User: The target is the AMMECR1 domain protein CA_C1420 from Clostridium acetobutylicum.

Target sequence: QEKDPYVKLARESLTQYLTTGEAIEEIPDYVTEEMRDLKRGVFVSLKKFGDLRGCIGTIFPVTDNIAEEIIRNAIEAGLNDPRFYEVGKDELVDIDFSVDVLDEPESATREELDPKKYGVIVTHGRKKGLLLPNLEGVNTVEEQLEIALEKADIDSHEDYTIEKFMVTRHKES

Starting minibinder: LLEELEDRFNKIKKRMNAAYRRLPPEDDEEYPELVREVYEARDRVAEKAYQIYWQLEFIEDPDEEDAEDLRRKMDDLEKDLEELERLIEKYENR

Advisor: All structures and binding effects here are computational predictions, not experimental measurements.

User: Binder Tyr20 hydrogen-bonds to the backbone of target Pro82 and rests against Phe84 and Tyr85. How does arginine in its place affect binding strength?

Advisor: Predicted binding strength is essentially unaffected, so the starting design remains the parent. Arginine keeps those contacts, adding packing against target Arg83 and a backbone hydrogen bond with Tyr85. Its long stem and polar tip probably stand in for tyrosine's ring and hydroxyl.

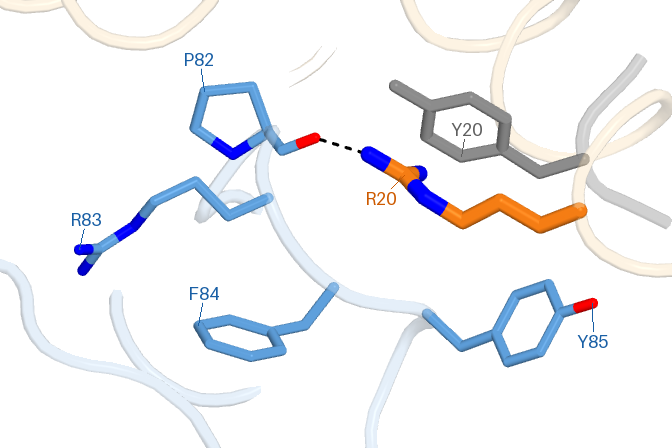
Arginine (orange) in place of binder Tyr20 (gray), with target Pro82, Arg83, Phe84 and Tyr85 (blue). Here and below, any dashes link polar atoms that lie close in one sampled model; the text counts only contacts that most of the models share.

User: Binder Ala49 sits against target Pro82. Is tryptophan in its place affinity-enhancing, affinity-reducing or neutral?

Advisor: Affinity-reducing, by prediction, so alanine stays. No reliable bound arrangement emerges, perhaps because this spot on the second helix has no room for so large a ring.

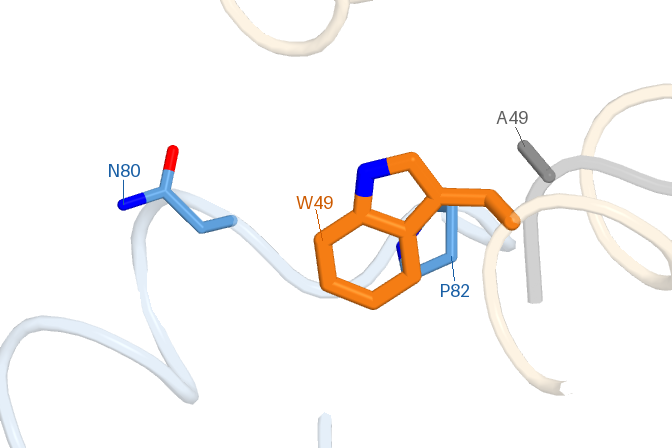
Tryptophan in place of binder Ala49, with target Asn80 and Pro82.

User: Take isoleucine in place of Tyr20, alanine in place of Phe58 and histidine in place of Lys73. On the target, the tyrosine holds the Pro82 loop, the phenylalanine touches Ile59 and Lys128 through Leu130, and the lysine pairs with Asp153. Would binding suffer?

Advisor: Yes, binding is predicted to suffer, and the parent stays. The binder cannot be placed with confidence. Disturbing several anchors at once may be responsible, but no substitution can be singled out.

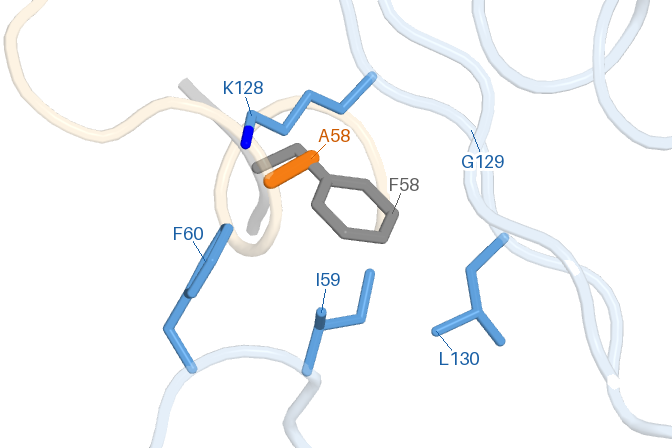
Alanine in place of binder Phe58, with target Ile59, Lys128, Gly129 and Leu130.

User: Binder Asn17 hydrogen-bonds to target Glu86. Is the variant with serine in its place predicted to be the better binder?

Advisor: Yes, predicted slightly better, and it becomes the parent. Serine makes the same bond from the first helix, so the contacts do not explain the gain.

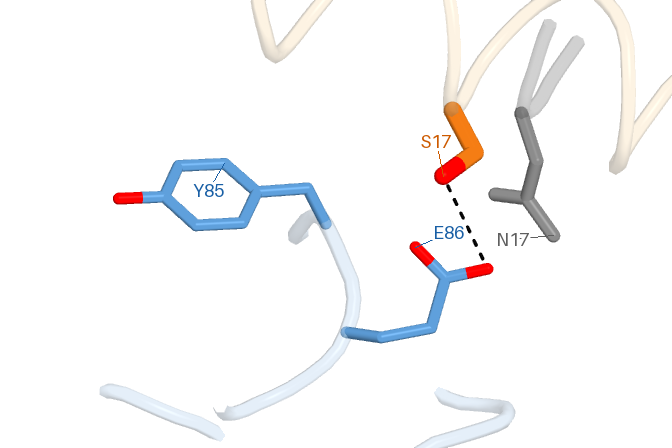
Serine in place of binder Asn17, with target Tyr85 and Glu86.

User: Does binding improve or worsen with alanine in place of Lys14, asparagine in place of Ser17 and leucine in place of Phe58? The lysine has no lasting contact, the serine bonds to target Glu86, and the phenylalanine touches target Ile59 and Lys128.

Advisor: Neither; the prediction looks neutral, and the parent stays. Leucine keeps both contacts, suggesting that a ring is unnecessary there. Asparagine only grazes the target, and binder Arg21 trades its salt bridge with target Glu86 for a hydrogen bond to Tyr85.

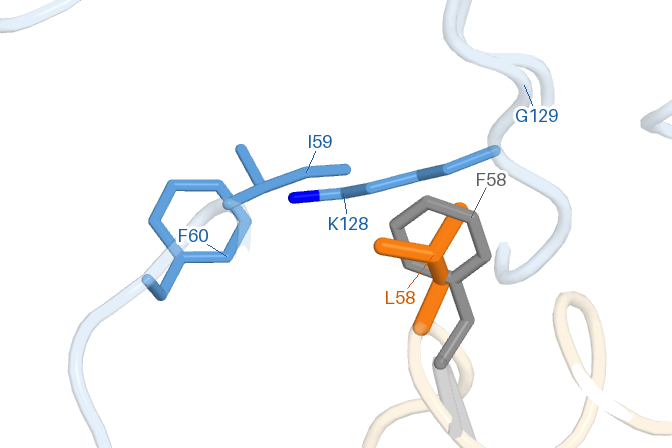
Leucine in place of binder Phe58, with target Ile59 and Lys128.

User: Binder Tyr53 lies against target Ile56 and Pro82. What is the impact of leucine in its place?

Advisor: Computed binding strength decreases slightly, so tyrosine stays. Leucine touches target Pro82 but loses Ile56, probably lacking the reach to span both.

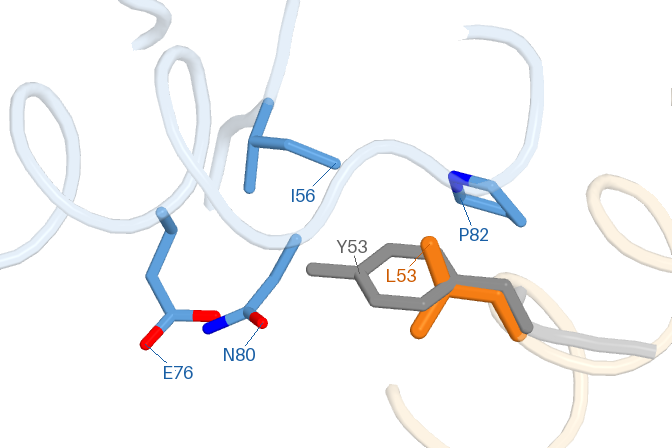
Leucine in place of binder Tyr53, with target Ile56 and Pro82.

User: Classify the variant with asparagine in place of Gln51, lysine in place of Glu57 and asparagine in place of Asp63. The old residues only brush target Lys151, Arg72 and Arg126, respectively.

Advisor: It is predicted to enhance affinity, and all three substitutions enter the parent. Both asparagines remain marginal, while the lysine puts a positive charge near target Arg72, normally a drawback. Binder Phe9 and Lys13 now meet target Pro82, which may help, but the substituted residues' own contacts offer no explanation.

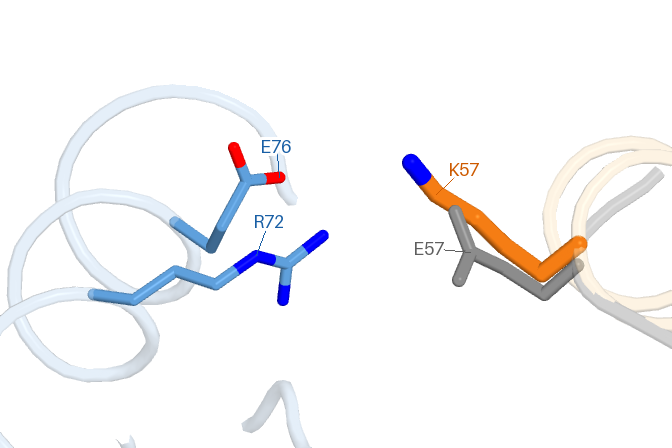
Lysine in place of binder Glu57, with target Arg72 and Glu76.

User: Binder Leu1 has no stable target contact, and Met16 leans on target Pro82. With methionine in place of Leu1 and alanine in place of Met16, would binding suffer?

Advisor: No, predicted binding improves greatly, and this becomes the parent. Neither new residue holds a target contact, though binder Ser17 now touches target Tyr85. Less bulk at position 16 may let the first helix settle against the target, but the two substitutions are not separated.

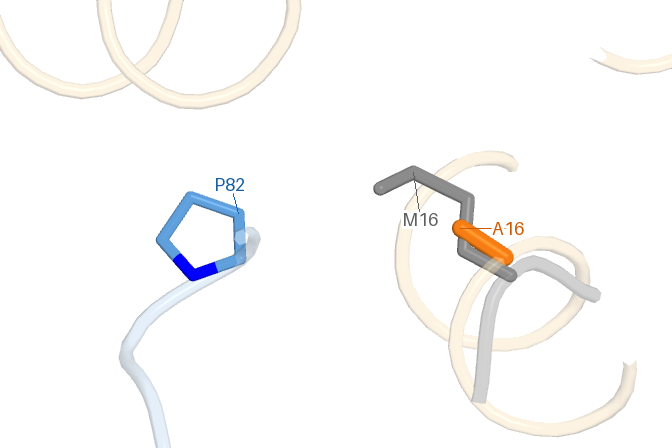
Alanine in place of binder Met16, with target Pro82.

User: Consider alanine in place of Arg21, valine in place of Tyr50 and phenylalanine in place of Pro62. On the target, the arginine touches Tyr85 and pairs with Glu86, the tyrosine bonds to the Cys55 backbone and covers Asp81 through Arg83, and the proline grazes Arg126. Is this the better binder?

Advisor: No, it is predicted far worse and is dropped. Alanine loses the salt bridge, valine retains only target Arg83, and phenylalanine finds no steady partner. Binder Lys73 also parts from target Asp153. These losses probably add up.

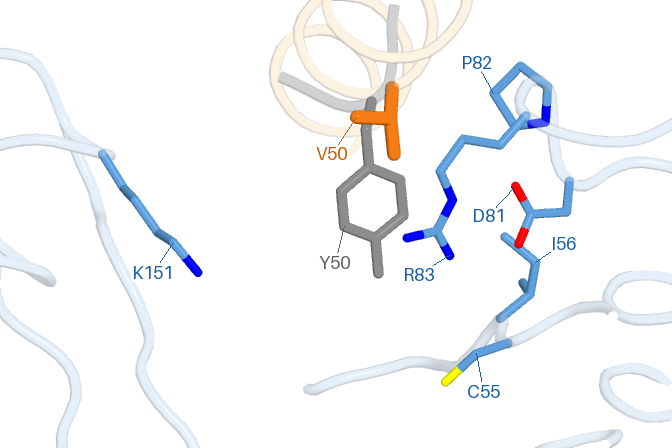
Valine in place of binder Tyr50, with target Cys55, Asp81, Pro82 and Arg83.

User: Can you tell me whether tyrosine in place of Phe58, which touches target Ile59 and Lys128, improves or worsens binding?

Advisor: Neither, as modelled, so the parent stays. Tyrosine touches target Ile59 and hydrogen-bonds to its backbone but loses Lys128, plausibly an even trade.

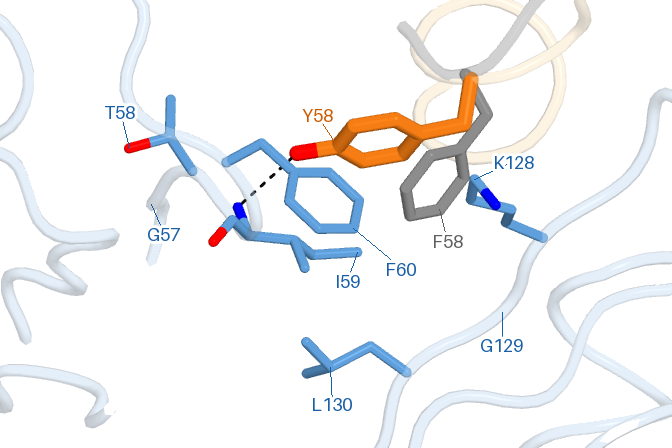
Tyrosine in place of binder Phe58, with target Gly57, Ile59 and Lys128.

User: Identify the impact of aspartate in place of Tyr50, whose target partners are the Cys55 backbone, Asp81, Pro82 and Arg83.

Advisor: Predicted binding strength is about the same, and tyrosine stays. Aspartate forms a salt bridge with target Arg83, though it sits near the like-charged Asp81. That bridge, with new hydrogen bonds from binder Asn51 and Tyr53, may compensate for the missing ring.

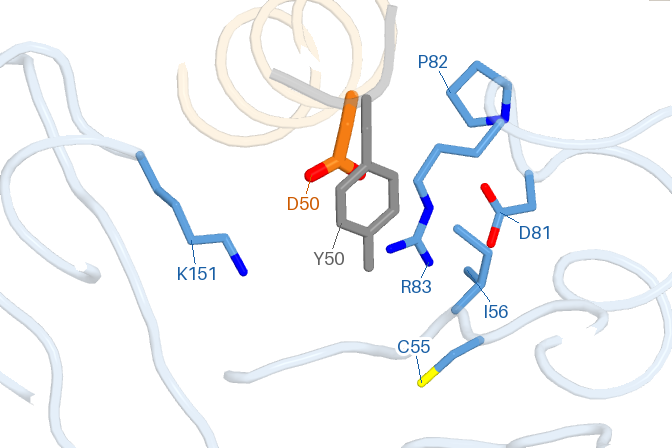
Aspartate in place of binder Tyr50, with target Cys55, Asp81 and Arg83.

User: How would you classify threonine in place of Lys13, valine in place of Tyr53 and glutamine in place of Asp66? On the target, the lysine touches Pro82, the tyrosine spans Ile56 and Pro82, and the aspartate pairs with Arg126.

Advisor: Strongly affinity-reducing in the prediction, so the parent stays. Threonine and valine still reach target Pro82, but the Ile56 contact and Arg126 salt bridge disappear. Both losses may matter, the former echoing leucine at binder position 53.

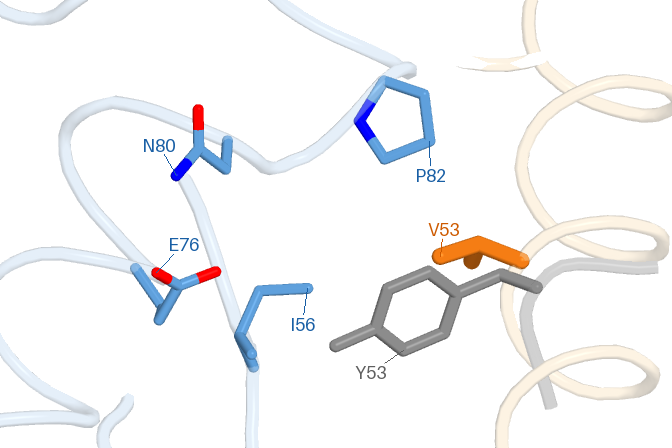
Valine in place of binder Tyr53, with target Ile56 and Pro82.

User: Would binding suffer with phenylalanine in place of Tyr53 and leucine in place of Phe58? The first position touches target Ile56 and Pro82, the second target Ile59 and Lys128.

Advisor: No, it is expected to improve slightly, and both substitutions join the parent. That packing survives, binder Gln55 bonds to the backbone of target Lys151, and binder Glu60 takes over from Asp61 in bonding to target Arg126. A subtle reseating may account for the gain, with neither substitution earning sole credit.

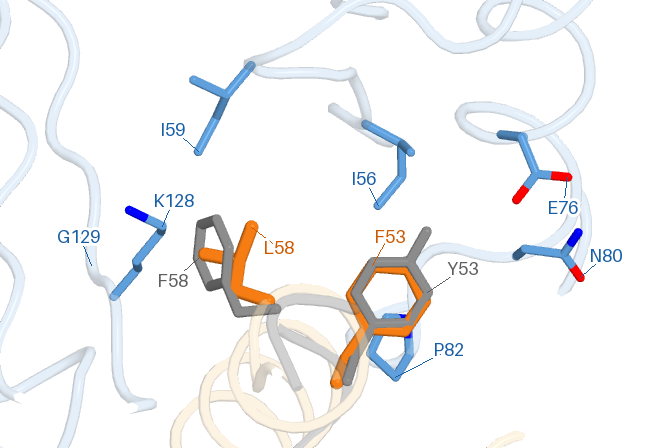
Phenylalanine and leucine in place of binder Tyr53 and Phe58, with target Ile56, Ile59, Pro82 and Lys128.

User: Binder Tyr20 bonds to the target's Pro82 backbone and lies along Arg83 through Tyr85, while binder Asn51 skims target Lys151. Do leucine in place of Tyr20 and glutamine in place of Asn51 make a better binder?

Advisor: No, the pair is predicted worse and is not kept. Leucine retains only target Phe84 and Tyr85. Glutamine bonds to the backbone of target Glu150, while binder Asp66 loses its salt bridge. Leucine's inability to donate a side-chain hydrogen bond may contribute, since arginine keeps that bond and is tolerated.

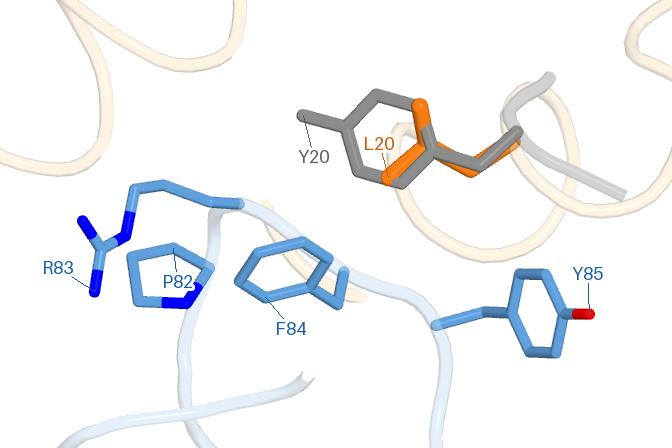
Leucine in place of binder Tyr20, with target Pro82, Arg83, Phe84 and Tyr85.

User: Does glutamate in place of Pro62, a binder loop residue just brushing target Arg126, improve or worsen binding?

Advisor: It worsens predicted binding, so proline stays. Glutamate has no lasting partner. Binder Glu65 gains a salt bridge to target Arg126, but binder Tyr50, Gln55 and Leu58 lose contacts with target Pro82, Lys151 and Ile59, respectively. Proline's rigidity may help position the neighboring helix.

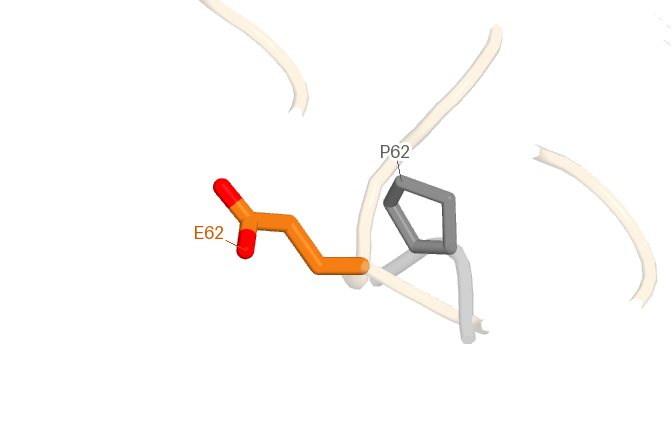
Glutamate in place of binder Pro62, with the old binder laid onto the new pose and no target residue close enough to draw.

User: Binder Phe53 spans target Ile56 and Pro82, and binder Asn63 hardly reaches target Arg126. What is the impact of tyrosine in place of Phe53 and aspartate in place of Asn63?

Advisor: Computed binding strength is little changed, and the parent stays. Tyrosine keeps the packing, suggesting that either ring serves. Aspartate gains a salt bridge with target Arg126, perhaps offset by binder Gln55 losing its hydrogen bond.

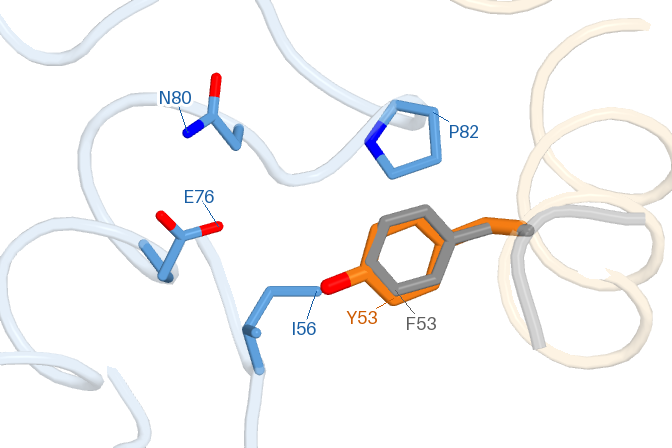
Tyrosine in place of binder Phe53, with target Ile56 and Pro82.

User: Classify isoleucine in place of Tyr50 with glutamate in place of Pro62. On the target, the tyrosine bonds to the Cys55 backbone and touches Pro82 and Arg83, while the proline grazes Arg126.

Advisor: Predicted affinity-reducing, so neither is kept. Isoleucine preserves the packing without the hydrogen bond, glutamate has no steady contact, and binder Leu58 leaves target Ile59 and Lys128. Glutamate alone already lowers predicted binding, so isoleucine's share is uncertain.

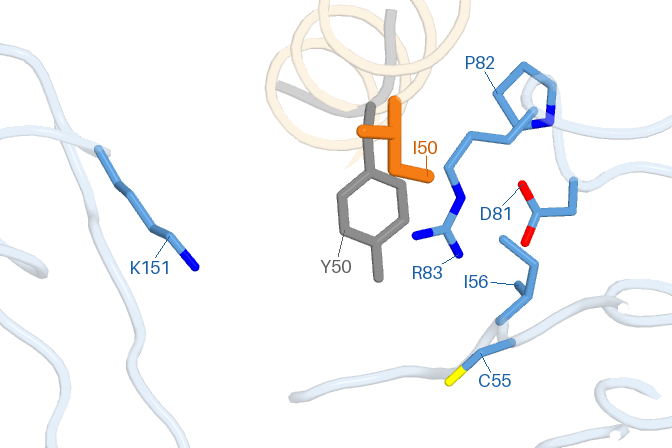
Isoleucine in place of binder Tyr50, with target Cys55, Pro82 and Arg83.

User: Would binding suffer with histidine in place of Gln55, which bonds to the target's Lys151 backbone, and aspartate in place of Asn63, which skims target Arg126?

Advisor: No, it is predicted to hold steady, and the parent stays. Histidine keeps the bond and touches target Ala152 and Asp153, while aspartate pairs with target Arg126. The contacts do not explain why these additions bring no gain.

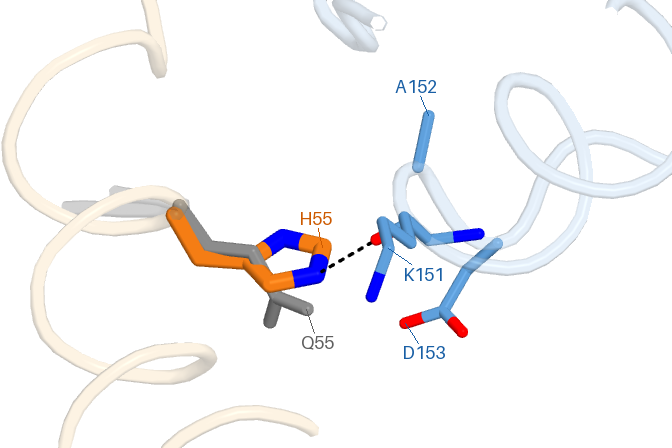
Histidine in place of binder Gln55, with target Lys151, Ala152 and Asp153.

User: Which design is best overall?

Advisor: The current parent, predicted to bind far better than the start, with a confidently modelled interface. It carries Met1, Ala16, Ser17, Asn51, Phe53, Lys57, Leu58 and Asn63.

Its sequence: MLEELEDRFNKIKKRASAAYRRLPPEDDEEYPELVREVYEARDRVAEKAYNIFWQLKLIEDPNEEDAEDLRRKMDDLEKDLEELERLIEKYENR

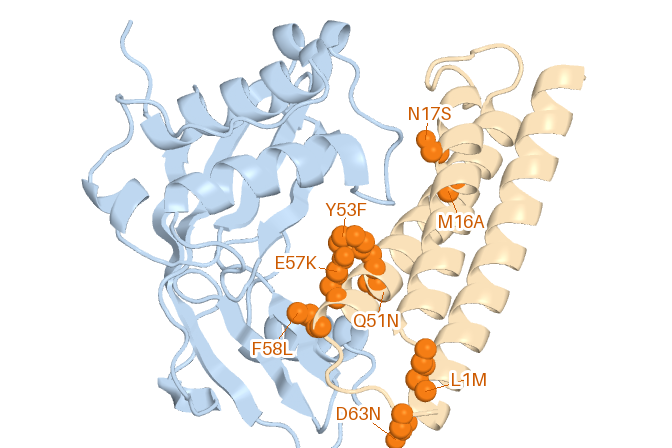
The whole final complex, with the target pale blue, the binder pale orange and side chains that differ from the start as orange spheres.

User: What does this target want from a binder?

Advisor: The predictions favor a close fit around the target loop from Pro82 to Glu86. On the binder's first helix, that means a long hydrogen-bond donor at position 20, tyrosine or arginine, with Ser17 and Arg21 engaging target Tyr85 and Glu86. Alanine at binder position 16 accompanies the largest gain, though only together with Met1.

On the second helix, they favor a small residue at 49, an aromatic ring at 53 spanning target Ile56 and Pro82, and leucine or an aromatic at 58 against target Ile59. Binder position 50 accepts tyrosine or aspartate beside target Arg83. Further along, the favored binder keeps Pro62, with Asp66 and Lys73 forming salt bridges to target Arg126 and Asp153.

They disfavor tryptophan at binder position 49, glutamate at 62 and, mildly, leucine at 53. Aliphatic residues at 20 or 50, valine at 53 and removal of salt-bridging side chains also warrant caution, although that evidence comes only from combined substitutions.